A proline in a loop of the target offers a small nonpolar ring to the binder, close to a threonine and to helices bearing tyrosine, leucine and arginine. The target is a response regulator from Natrialbaceae, possibly a single domain of it, and the binder was a 63-residue minibinder. Every structure and binding outcome described here was computed, and none came from experiment.

Target sequence: MADDERTHTVTGSHQRTIVVADDEPLYADAHSRMLADRYDVKTVYSGAAALEAVDDSVDVLLVDRRMPSLSGDELLETLAERGATCRTIVVSAIDPSTDALEVKTDGYLTKPVTQRQLADCIERVLE

Starting binder sequence: LKELIKKIKKLAEKDPEMRKEFEKYQKRFEEDGGDGEEDIINRYYMYYVLYVRLTRRLIRLNQ

In the starting model, binder helix 2 lay against the target's Pro112 and Thr114, while helix 3 covered the target's Leu26, Tyr27, Arg33 and Met34. Each variant was compared with the current lead, initially this design. Below, residues belong to the binder unless assigned to the target.

The substitutions R28Y and G34E sharply reduced predicted binding. Arg28 had hydrogen-bonded to the target backbone at Thr110 and Pro112, while Gly34, in a loop, had only grazed the target's Arg116. The variant could not be placed reliably. A bulky ring may have crowded the target loop, or the binder loop may have needed glycine's flexibility.

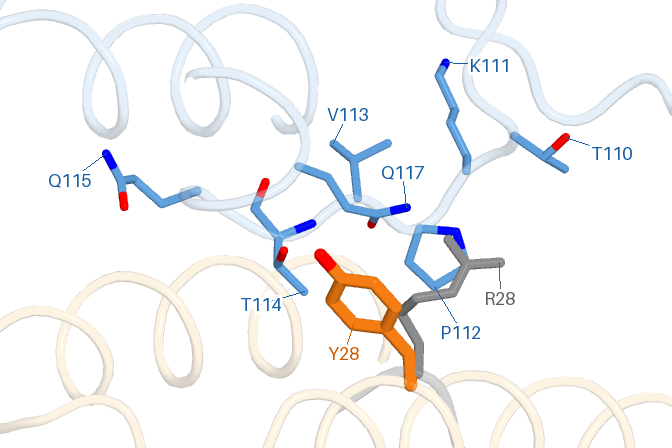
R28Y is overlaid on the earlier pose near target Thr110, Pro112 and Thr114, with the old side chain gray, the new one orange and target residues blue. Throughout, dashed lines are the polar contacts of just the one model drawn; the text goes by what most predictions agree on, which may be fewer bonds.

With K24R and R43Y, the modelled interaction got stronger, and this variant became the current lead. Lys24 had rested on the target's Pro112, whereas arginine only brushed it and the neighboring Lys111. Position 43 gained a faint contact with the target's Arg116, and Asp32 lost a backbone hydrogen bond to that residue. Tyr48 now lay against the target's Leu26, a possible source of the gain.

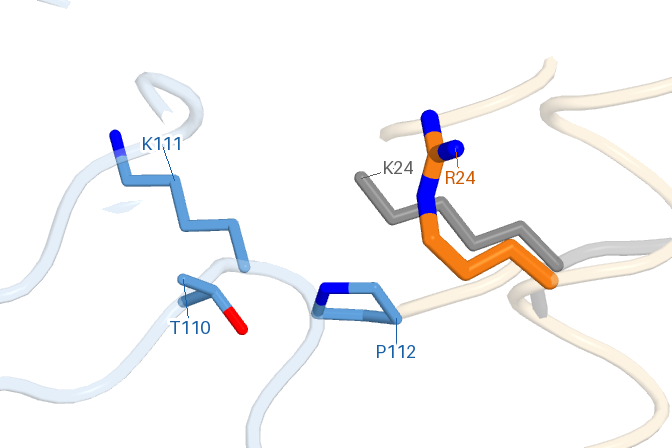
K24R is shown beside target Thr110, Lys111 and Pro112.

Combining F29A, Y43R and M46L gave a far poorer predicted binder, with no dependable pose. Phe29 had covered the target's Pro112 and Thr114, and Met46 had bridged its Tyr27, Met34 and Pro112. Removing a ring and reshaping the methionine may have hollowed out this nonpolar center, although the reversal at position 43 could also have mattered.

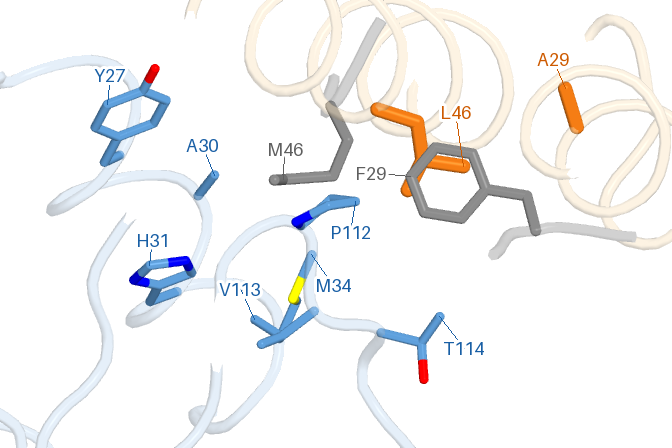
M46L and F29A are shown with target Tyr27, Met34, Pro112 and Thr114.

Predicted binding also fell steeply with D32L and R56V. Asp32 had formed a hydrogen bond with the target's Thr114 and a salt bridge with its Arg116, and Arg56 had paired with the target's Glu24. Nonpolar side chains can make none of these bonds, which may explain why the binder's position became uncertain.

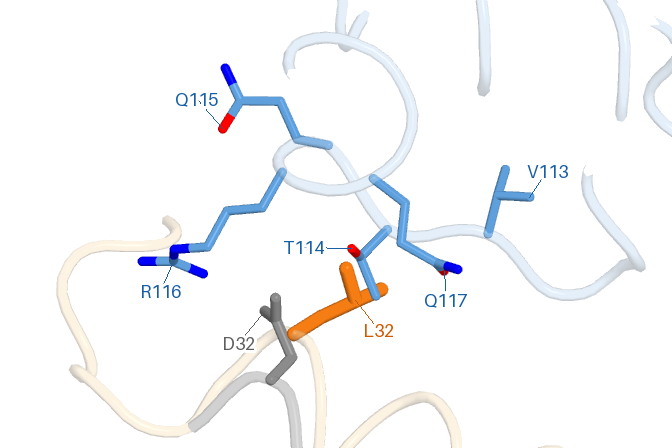
D32L is overlaid on the earlier pose near target Thr114 and Arg116.

E38Q and I40R improved predicted binding, and both were carried forward. Gln38 lightly touched the target's Gln115, while position 40 made no lasting contact before or after. The contacts explained little, but Glu38 had been near the target's Asp37 in the starting model, so removing its charge may have eased repulsion.

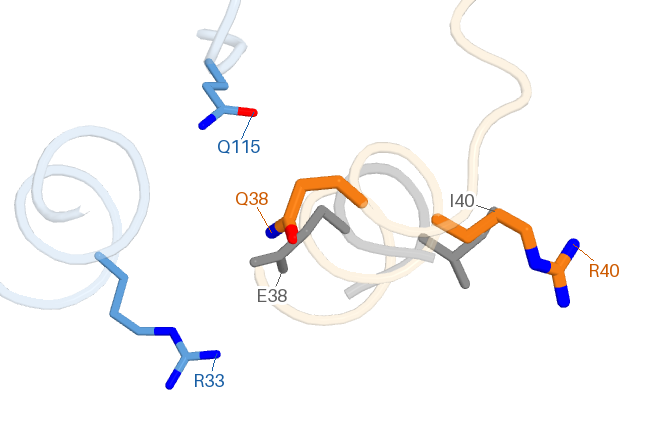
E38Q and I40R are shown with target Arg33 and Gln115.

R28V alone produced a better predicted binder, which became the current lead. Arginine had hydrogen-bonded to the target's loop backbone and Gln117; valine kept only the contact with the target's Pro112. Those hydrogen bonds were therefore dispensable. A compact nonpolar group may suit the proline ring while avoiding the cost of immobilizing a long, charged side chain.

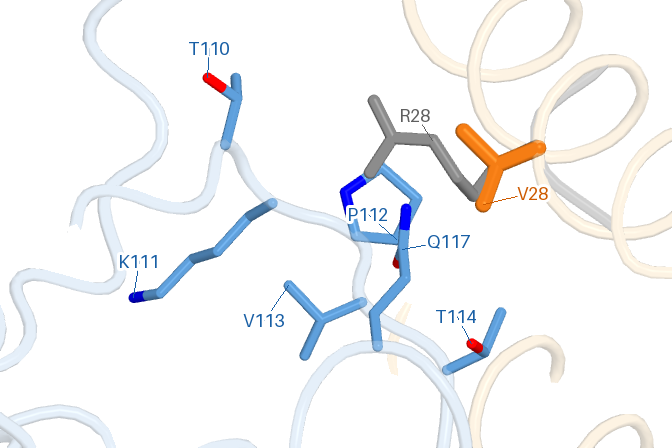
R28V is shown near target Thr110, Pro112 and Gln117.

The modelled interaction got weaker with R24Y and Q38E. Tyr24 leaned on the target's Pro112 as arginine had. Glu38, however, brought a negative charge back beside the target's Asp37, and Tyr45 slipped off the target's Ala30. Repulsion would fit the earlier result at position 38, though neither variant changed that position alone.

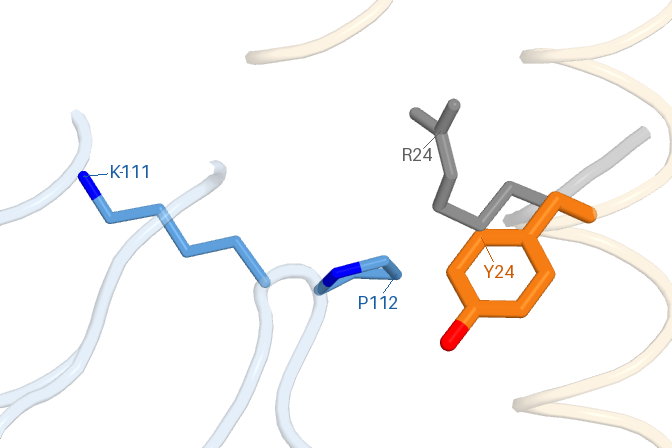
R24Y is shown beside target Lys111 and Pro112.

A variant carrying D32N, M46N and V49I was a much poorer predicted binder and had no trustworthy pose. Asparagine at 32 could not keep the salt bridge to the target's Arg116, and at 46 it put a polar amide where methionine had met the target's Tyr27 and Met34. Isoleucine added bulk where Val49 had fitted against the target's Leu26 and Tyr27. Any of these could have contributed.

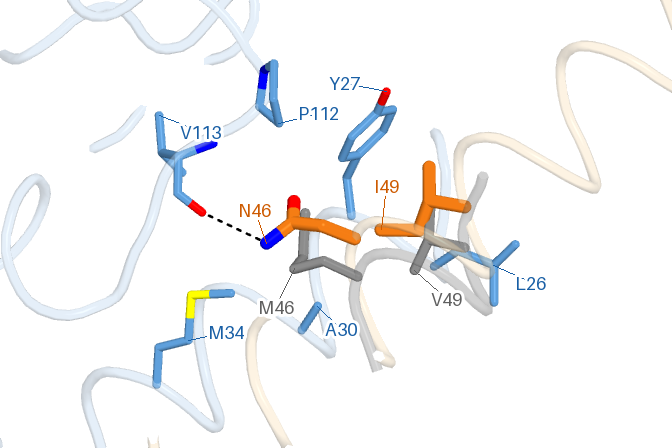
M46N and V49I are shown with target Leu26, Tyr27 and Met34.

Y25L, V28H and Y45R together greatly reduced predicted binding, again leaving the pose unresolved. Tyr25 had hydrogen-bonded to the target's Tyr27 and, with Val28, contacted its Pro112, so two partners of the proline changed at once. Arginine, replacing a tyrosine that lay on the target's Ala30, may also have been repelled by the target's Arg33.

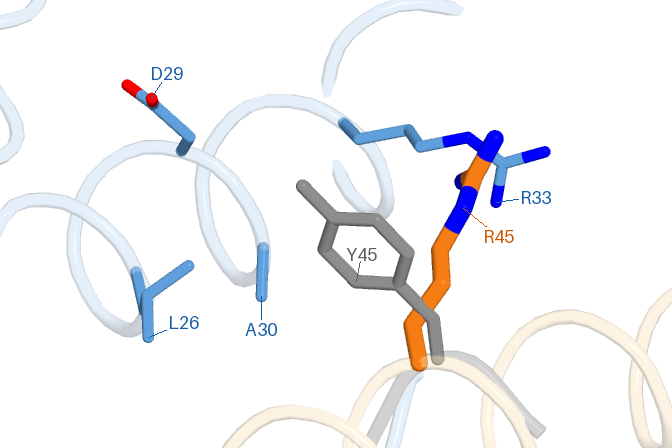
Y45R is overlaid on the earlier pose near target Ala30 and Arg33.

On its own, V49P made the modelled interaction weaker. Proline still met the target's Leu26 and Tyr27, but contacts shifted around it. Arg24, Tyr45 and Arg53 lost their hold on the target, while Met46 reached the target's His31 and Tyr48 its Leu26. Proline can bend a helix, and a bend may have suited these neighbors poorly.

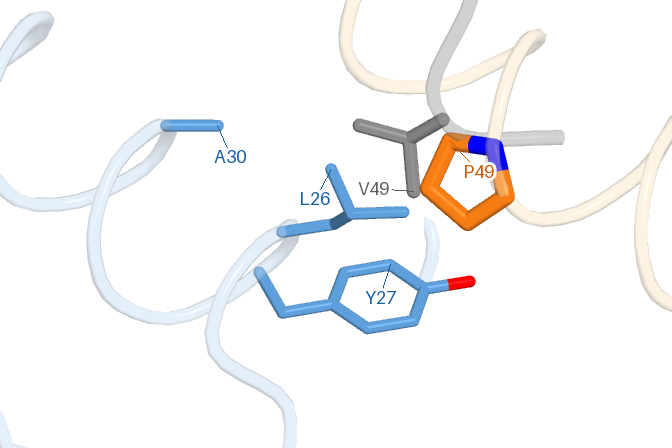
V49P is shown with target Leu26, Tyr27 and Ala30.

Predicted binding dropped markedly with F29W and R53V. Unlike phenylalanine, the larger tryptophan did not settle on the target's Pro112 and Thr114. Val53 scarcely reached the target's Tyr27, on which arginine had rested, and Met46 lost that ring as well. Packing thus thinned under both helices, a likely cause of the decline.

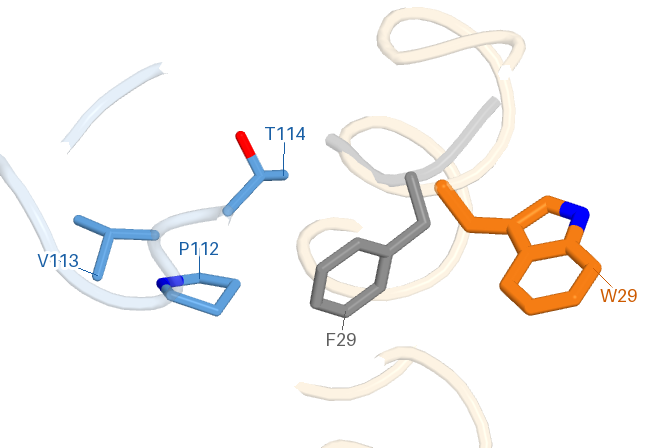
F29W is shown near target Pro112, Val113 and Thr114.

Y25F and R56T left predicted binding essentially unchanged, and the current lead was retained. Phe25 stayed on the target's Pro112 but lost the hydrogen bond to its Tyr27, and Asp32 lost its bond to the target's Thr114. Thr56 gave up the salt bridge to the target's Glu24, which Arg53 took over, perhaps in compensation. Neither the hydroxyl at 25 nor the charge at 56 appeared essential.

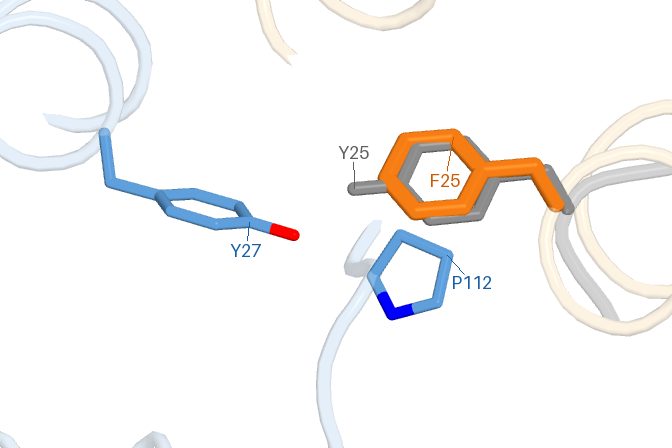
Y25F is shown with target Tyr27 and Pro112.

With Y45E, V49P and R53K, predicted binding improved, and all three entered the current lead. Glu45 left the target's Ala30 to lie along its Arg33 and Met34, forming a salt bridge with the arginine. Pro49 remained on the target's Leu26 and Tyr27, while Lys53 only skimmed the tyrosine. Met46 gained the target's Pro112, Asn42 gained its Gln115, and Asp32 recovered its backbone hydrogen bond, although Arg24 and Phe29 left the target loop. Since V49P alone had been unfavorable, the gain presumably depended on its partners, most plausibly the new charge pair.

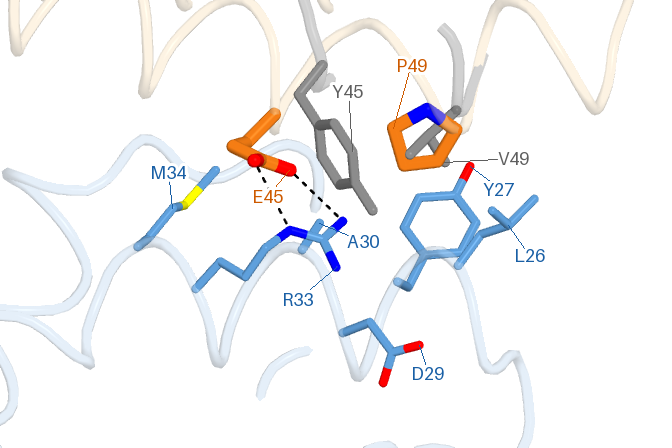
Y45E and V49P are shown with target Leu26, Tyr27, Arg33 and Met34.

D32L and D39W made the modelled interaction far weaker, and no reliable pose emerged. Both aspartates had formed salt bridges with the target's Arg116, and Asp32 had also hydrogen-bonded to its Thr114. Two nonpolar replacements would leave that arginine without either of its acidic partners.

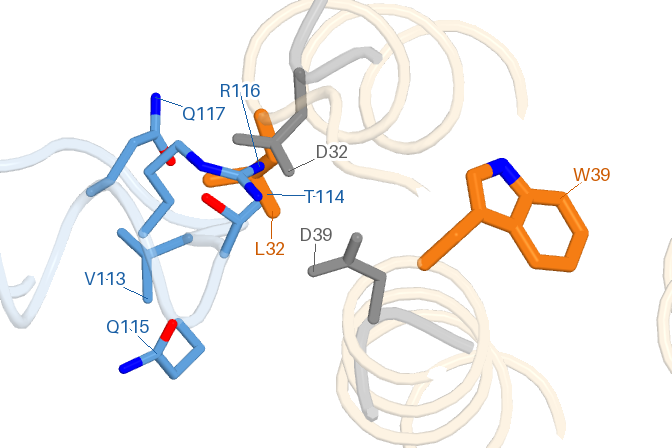
D32L and D39W are overlaid on the earlier pose near target Thr114 and Arg116.

The variant with E45F and M46L was a poorer predicted binder. Phe45 still lay on the target's Arg33 but could not pair with its charge. Leu46 touched the target's Met34 instead of its loop from Pro112 to Thr114. Phe29 returned to that loop, apparently without making up for these losses and those at Asn42 and Asp32.

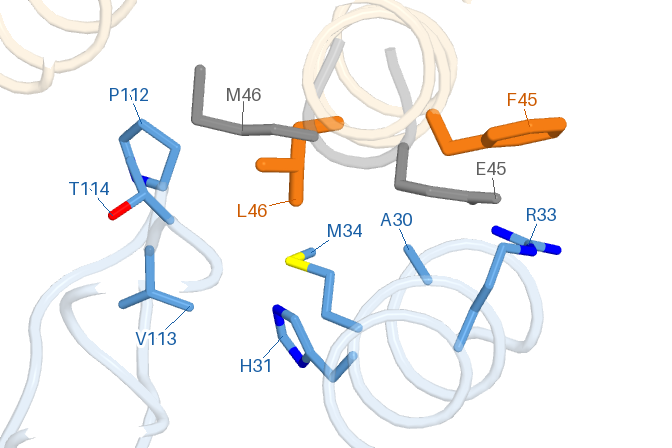
M46L and E45F are shown with target Arg33, Met34, Pro112 and Thr114.

E45T and Y48F reduced predicted binding by a wide margin. Thr45 contacted the target's Ala30 and Arg33 without a salt bridge. Phe48 sat more fully on the target's Leu26 than tyrosine had, but Asn42 lost the target's Gln115 and Met46 lost its Val113 and Thr114. As in the preceding variant, losing the acid coincided with a looser grip on the target loop, suggesting that it helped seat helix 3.

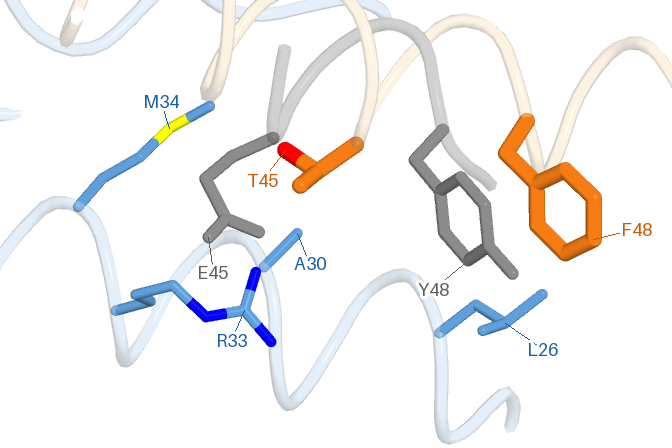
E45T and Y48F are shown with target Leu26, Ala30, Arg33 and Met34.

The best design carried K24R, R28V, E38Q, I40R, R43Y, Y45E, V49P and R53K. It was a far better predicted binder than the starting design, with a confidently modelled interface.

Final binder sequence: LKELIKKIKKLAEKDPEMRKEFERYQKVFEEDGGDGEQDRINYYEMYYPLYVKLTRRLIRLNQ

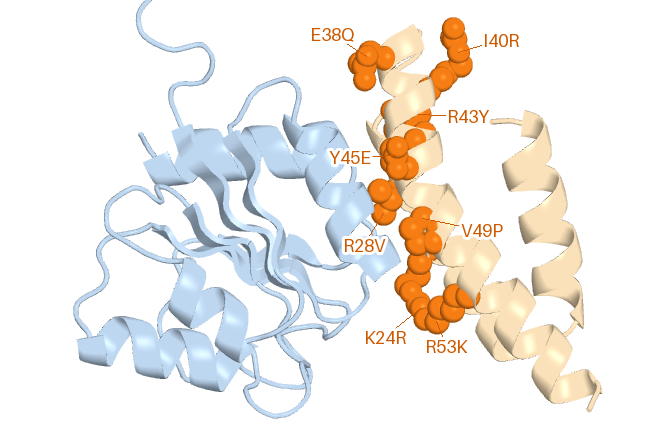
The final complex shows the target in pale blue, the binder in pale orange and side chains that differ from the start as orange spheres.

For this target, the predictions favor nonpolar packing flanked by acids that meet its arginines. Around the target's Pro112 and Thr114, they favor an aromatic ring at binder position 25, a compact valine at 28 and a flexible methionine at 46, with Tyr43 also resting on the threonine. Asp32 and Asp39 pair with the target's Arg116, and Glu45 with its Arg33. Small nonpolar residues at 49 and 52 cover the target's Leu26, with proline at 49 favored only alongside Glu45 and Lys53.

The predictions disfavor removing those acids, placing a negative charge at 38 near the target's Asp37, putting rings at 28, or replacing Phe29 or Met46. These cautions rest on combined substitutions, so each residue's share remains uncertain.